A nanobody against ribosomal RNA small subunit methyltransferase I

The surface that this nanobody covers is made of beta strands, a short helix and adjoining loops. It presents two tryptophans, a methionine and prolines alongside several arginines, so nonpolar and positively charged side chains lie close together. The target is ribosomal RNA small subunit methyltransferase I from Betaproteobacteria, possibly just one domain of it. All structures and binding outcomes described here are computed, not measured.

Target sequence: MPQEAGAQAQRLKELEALSRRLGQTQLMIETPYRNGALLRALLSALAPDTWLSVSCGLTLPGGWTRSARVAQWRQRPMELPADVPAVFALLAG

Starting nanobody: QVQLQESGGGLVQAGGSLRLSCAASGSIISKYEMTWYRQAPGKQREWVATMFPGGNKLYASSVEGRFTLSRDNAKNTVYLQMNSLKPEDTAVYYCNLWEDERDYWGQGTQVTVSS

This is the structural model for those sequences.
């Protein structure tokens, strides 16, 4: 992902627009220590009705997935582990 | 109709322990995310811990190692064991169940930790 916040936000919005145009899920992977930053960027940049799924550590004991609209993510905060890989998926509503 | 009832709050000295309970009716807790949040006066609601349907647990860094989630499916109840309490843990603690894009909330239980 782009290092600057503005470039990252624009990139995320482009992925959302692509998802909306094609009706397709867009996948993103980050290094584990950047999981929290990516989540914050997604929740700041994406439209409230976009679906966001985060799958963390699915090949490990304690793996989990949460899928919700961005608006619901904003109302249900959580910290993502910084030491476990995560996959982020978005599907524009 | 889903209802959640928290209990177990109270006044405790720093370093002490409390066990919160969240009993649910109208839903089966093992099928959904069960979350504890807390809110101190004048502050935003803070995430504390989540139990996922598979039994996986995730904790806020501020409570990791001190708080422990557990669940009794026969009683349809989730628990939060709070050890080594600090004054900054003082808040109203809310239980939340997330079912089919809907949040269900308990009314909250007050936890006060005195120094």

Residues are numbered sequentially along each chain, not by an antibody scheme. In the starting design, binder E33 in CDR1 forms salt bridges with target R66 and R76, and N96, W98 and D103 of CDR3 also gather around that R76. Binder F52 and L58 in CDR2 rest on target W64, while framework Y37 and W47 lie along the target loop from P77 to E79. Every edit is made in the nanobody, and each mutant is compared with the parent, the best design up to that point.

The first mutant combines T50F and F52A in CDR2 with D103L in CDR3, and by the model it is far less likely to bind. In the parent, T50 grazes target R66, F52 lies against target W64 and M78, and D103 pairs with target R76. The mutant has no reliable pose, so crowding at 50, a cavity at 52 and the lost charge at 103 all remain possible causes.

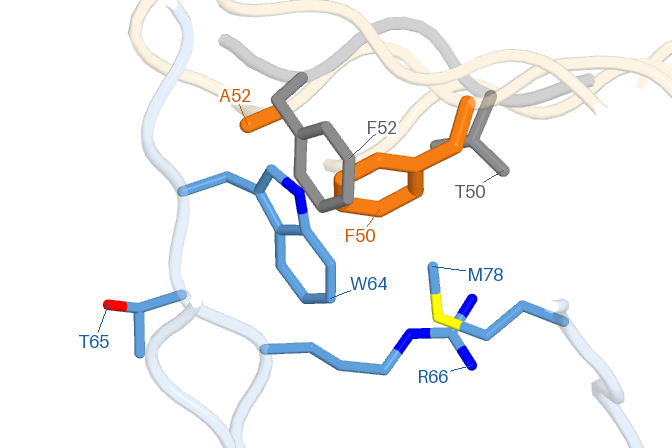
T50F and F52A near target W64, R66 and M78, with old side chains gray, new ones orange and target residues blue. Dashes in these pictures mark polar contacts in a single prediction; only those that persist from model to model count as bonds in the text.

E101T, in CDR3, lowers the predicted likelihood of binding. The glutamate lies against target W51 and forms a salt bridge with target R69, whereas threonine only brushes target Q72. Binder Y37 gains a hydrogen bond to the backbone of target P77, but this apparently does not make up for a side chain too short to reach the old partners.

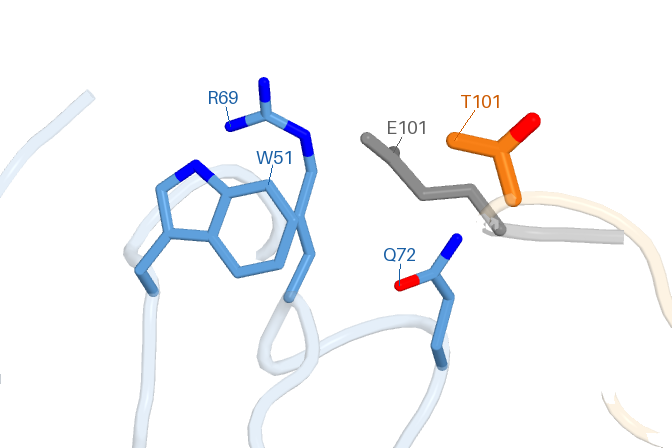
E101T with target W51, R69 and Q72.

With L58R, the nanobody is less likely to bind, by the model. Arginine keeps the leucine's contacts with target W64 and P81, but brings a charge to a largely nonpolar patch, which may be costly. Elsewhere, binder E101 loses its salt bridge to target R69.

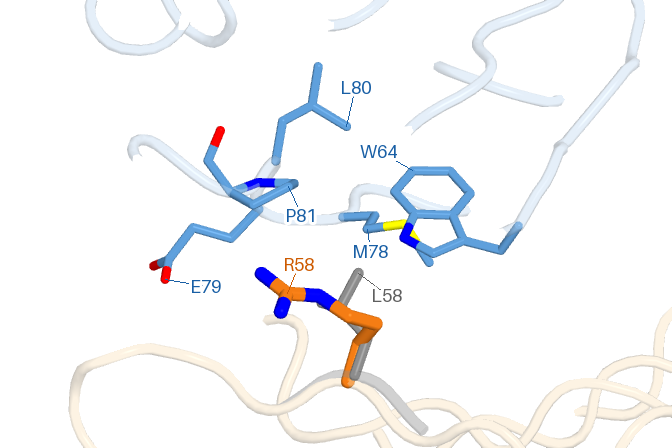
L58R with target W64, M78 and P81.

The CDR2 edits T50K, N56Q and L58H together make predicted binding much less likely. The parent's N56 touches target G62 and hydrogen bonds to the backbone of G63, a fit that a longer amide could disturb. Lysine adds a charge near target R66, and histidine makes position 58 more polar. With no dependable pose, these effects cannot be separated.

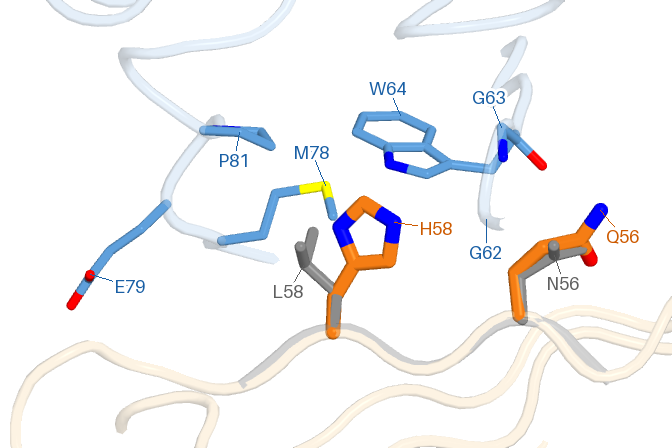
N56Q and L58H overlaid on the parent's pose, near target G62, G63, W64 and P81.

A mutant carrying N56V, L58V and D103M is about as likely to bind as the parent, by the model. V56 gives up the backbone hydrogen bond but reaches target W64, while the shorter V58 keeps W64 and loses target P81. M103 replaces the salt bridge with packing against target Q75 and R76. Gains and losses may cancel, and the parent is retained.

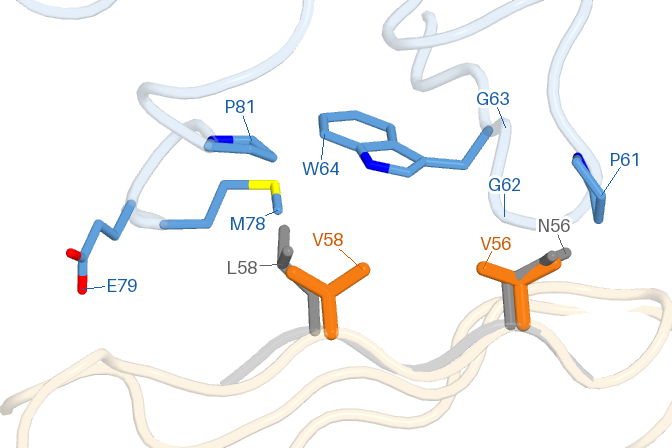
N56V and L58V with target G62, W64 and P81.

F52W, L58M and E101Y give a mutant that the model finds more likely to bind. W52 sets a larger ring against target W64 and lets go of target M78, which the flexible M58 now contacts along with W64 and P81. Y101 gives up the salt bridge to target R69, but lies against target W51 and S67 and hydrogen bonds through its backbone to target Q72. Binder Y37 gains a hydrogen bond to the target backbone, and N56 loses one. This mutant alone cannot apportion the credit, and all three edits pass into the new parent.

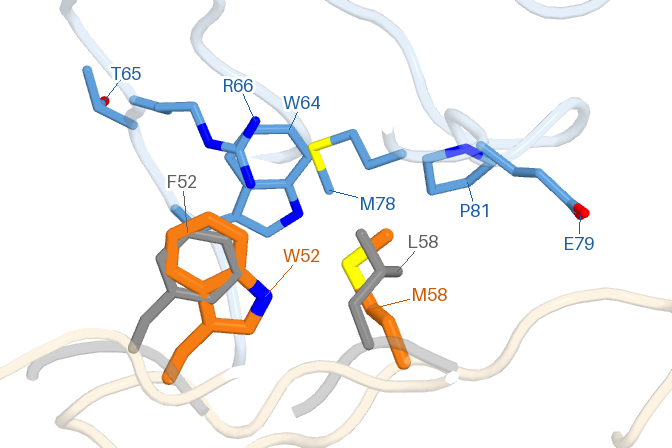
L58M and F52W with target W64, R66, M78 and P81.

Adding Y59L, N96D and D103T leaves the modelled chance of binding about the same. Y59, in CDR2, only skims target E79, and leucine makes no lasting contact. D96 turns a hydrogen bond with target R76 into a salt bridge, while T103 nearly withdraws from that arginine. Moving the negative charge from one neighbor of R76 to another may be an even trade. The edits are not kept.

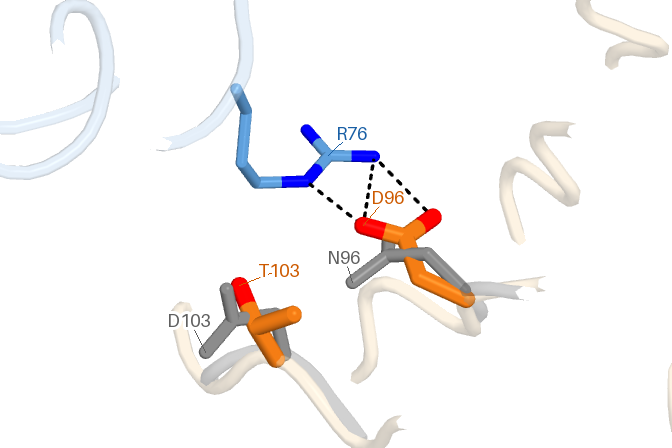
D103T and N96D around target R76.

The Y101D mutant is less likely to bind, by the model. Aspartate still touches target W51 but loses the contact with S67 and the backbone hydrogen bond to Q72. A small charged group is probably a poor substitute for a broad ring on this surface.

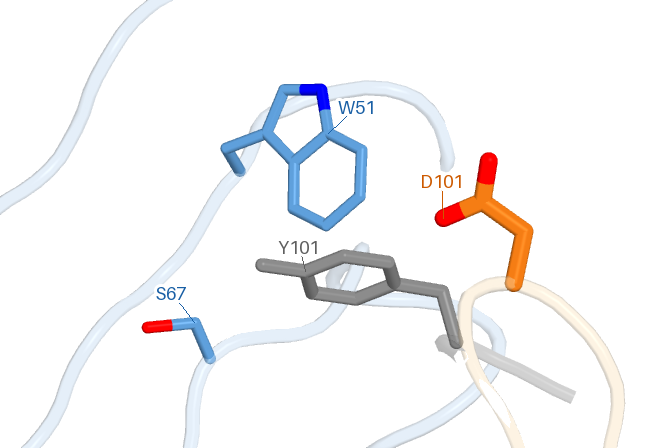
Y101D with target W51 and S67.

When W52T, M58Y and W98F are made together, the predicted likelihood of binding falls sharply. The edits remove a large ring from target W64, put a rigid ring where methionine fits among target W64, M78 and P81, and shrink the side chain lying on target A68, Q72 and R76. The model finds no convincing pose, so no one edit can be blamed.

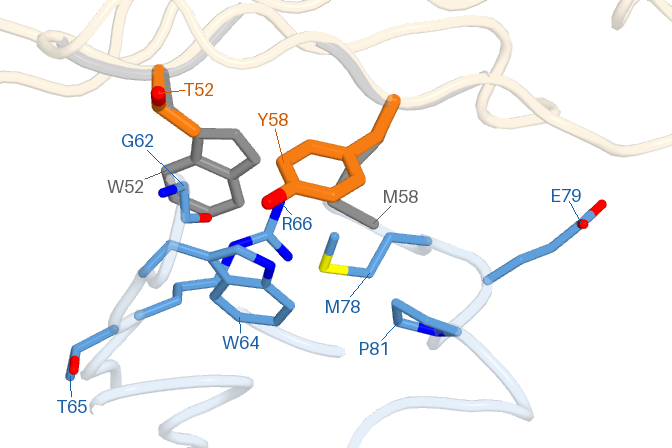
M58Y and W52T overlaid on the parent's pose, near target W64, M78 and P81.

The combination of E33D, Y59F and N96L is also far less likely to bind, by the model. The shorter D33 keeps the salt bridge to target R66 but no longer reaches R76. L96 rests against that arginine without the asparagine's hydrogen bond, and F59 has no stable contact. Binder T35 and W98 pick up contacts with target R66, and W98 leaves Q72. The likeliest reading is that R76 suffers from losing two polar partners at once.

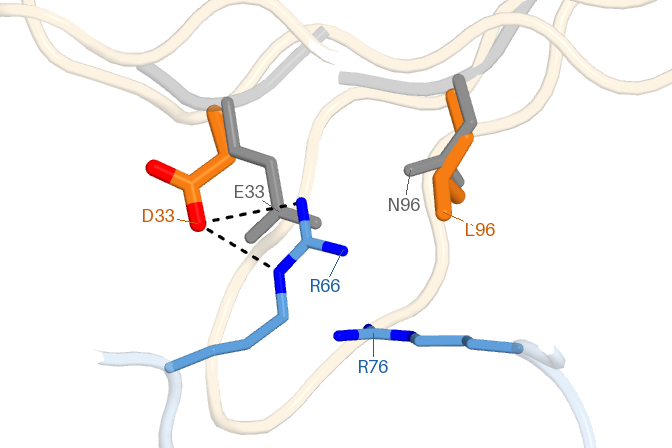
E33D and N96L with target R66 and R76.

W52F, a return to the starting residue, makes binding less likely in the model. Phenylalanine touches both target W64 and M78, where tryptophan touches only W64, and binder Y37 loses its hydrogen bond to the backbone of target P77. This single edit shows that tryptophan is preferred in this parent, perhaps because its broader ring seats the nanobody better.

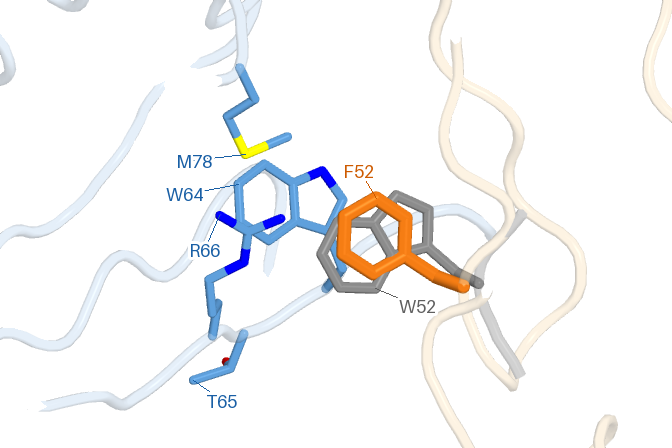
W52F with target W64 and M78.

With W52M, Y59Q and N96F, the model rates binding far less likely. Methionine removes the ring facing target W64, and phenylalanine puts bulk in place of a hydrogen bond to target R76. Either could matter more than the edit at the peripheral position 59, but there is no trustworthy pose to examine.

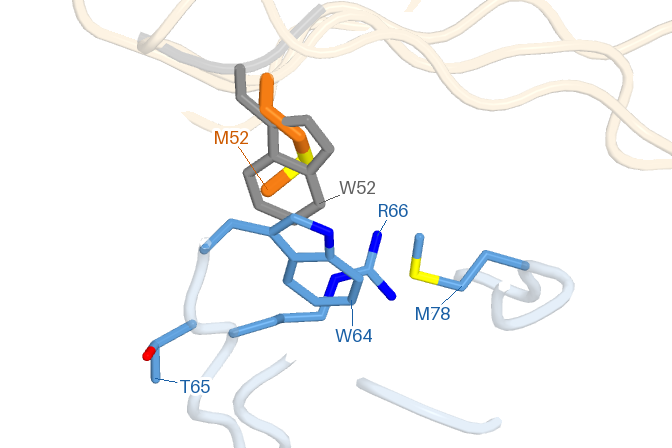
W52M with target W64, R66 and M78.

Y101W yields a nanobody that is predicted to be less likely to bind. Tryptophan keeps the contacts with target W51 and S67 and the backbone hydrogen bond to Q72, so the contacts do not explain the decline.

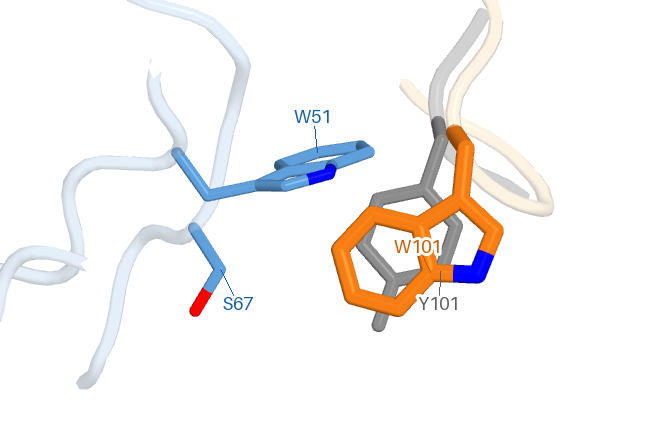
Y101W with target W51 and S67.

The mutant with E33N, W52F and W98Y is much less likely to bind, by the model, and adopts no clear pose. Asparagine removes the charge that pairs with target R66 and R76, W52F is already unfavorable alone, and tyrosine changes the ring beside R76. The contribution of each is unresolved.

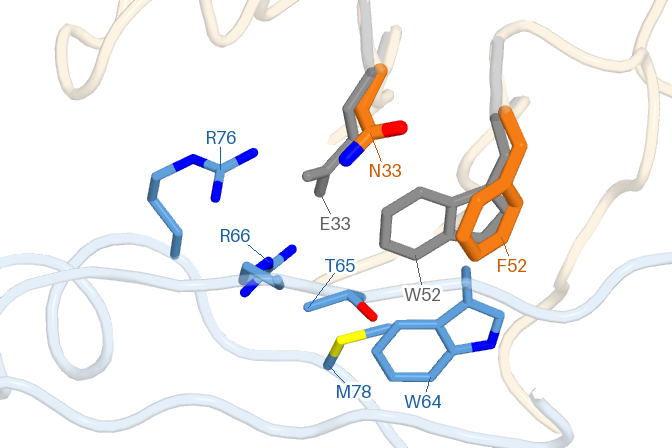
W52F and E33N overlaid on the parent's pose, near target W64, R66 and R76.

W98Y on its own is more likely to bind, by the model. Tyrosine gives up the tryptophan's contacts with target A68 and Q72, stays against R76 and gains a hydrogen bond to the backbone of target S67. Framework W105 of the binder also comes to rest on R76. The narrower, hydroxyl-bearing ring seems to suit this space, which suggests that the preceding mutant suffers from its other two edits. W98Y joins the parent.

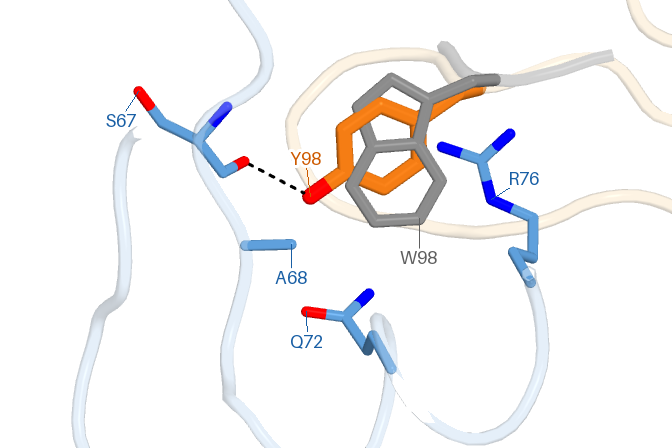
W98Y with target S67, A68, Q72 and R76.

R102G, in CDR3, reduces the modelled likelihood of binding. Both arginine and glycine make only marginal contact with target Q72, but the neighboring Y101 loses its backbone hydrogen bond to that residue. Glycine may leave the loop too flexible to hold the bond.

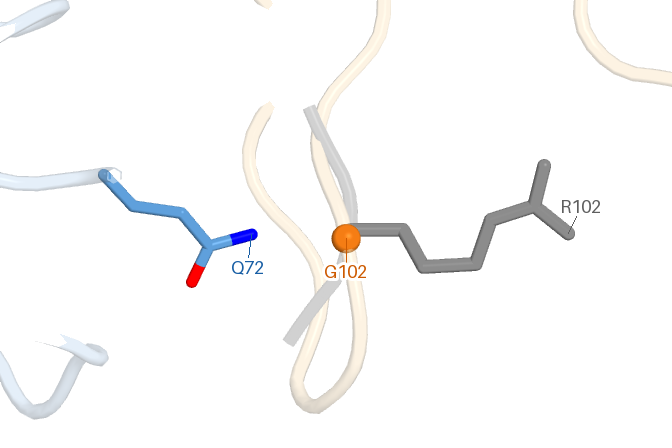
R102G with target Q72.

With Y101F, the predicted likelihood of binding is essentially unchanged. Phenylalanine preserves the contacts with target W51 and S67 and the backbone hydrogen bond to Q72, so the tyrosine hydroxyl appears dispensable here. The parent keeps Y101.

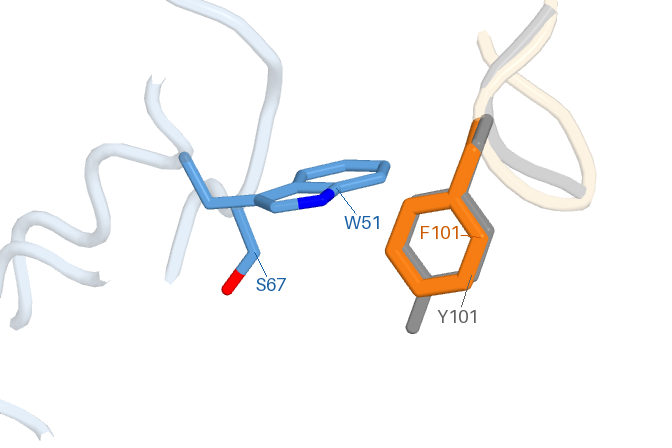
Y101F with target W51 and S67.

The best design overall carries F52W, L58M, W98Y and E101Y. By the model it is far more likely to bind than the starting nanobody, although its predicted interface is only moderately confident.

Final nanobody: QVQLQESGGGLVQAGGSLRLSCAASGSIISKYEMTWYRQAPGKQREWVATMWPGGNKMYASSVEGRFTLSRDNAKNTVYLQMNSLKPEDTAVYYCNLYEDYRDYWGQGTQVTVSS

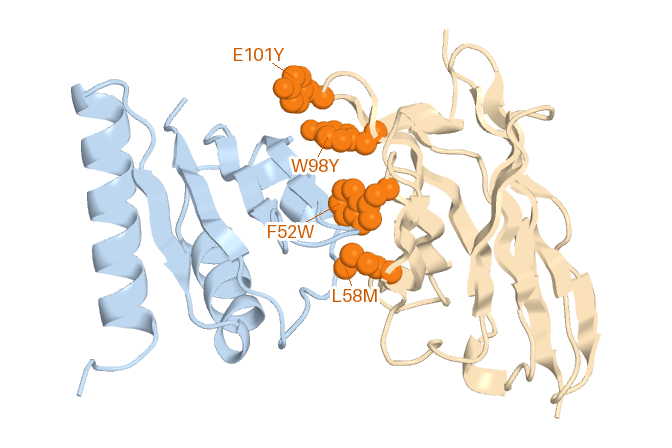
The final complex, with the target pale blue, the binder pale orange and side chains that differ from the start as orange spheres.

The predictions favor a binder that surrounds target R76 and covers the two target tryptophans. Around R76, glutamate at binder position 33 also reaches target R66, N96 supplies a hydrogen bond, D103 a salt bridge, and Y98 a ring that also hydrogen bonds to the target backbone. Target W64 is best met by tryptophan at binder position 52, with methionine at 58 spanning W64, M78 and P81. Target W51 favors tyrosine or phenylalanine at binder position 101. Framework Y37 and W47 cover the target loop around P77 throughout the gains, though neither is tested by an edit.

The model disfavors threonine, aspartate or tryptophan at binder position 101, arginine at 58, phenylalanine in place of tryptophan at 52, and glycine at 102. On the weaker evidence of combined edits, it also argues against shortening or neutralizing E33, putting a nonpolar side chain at 96, or removing the ring at 52.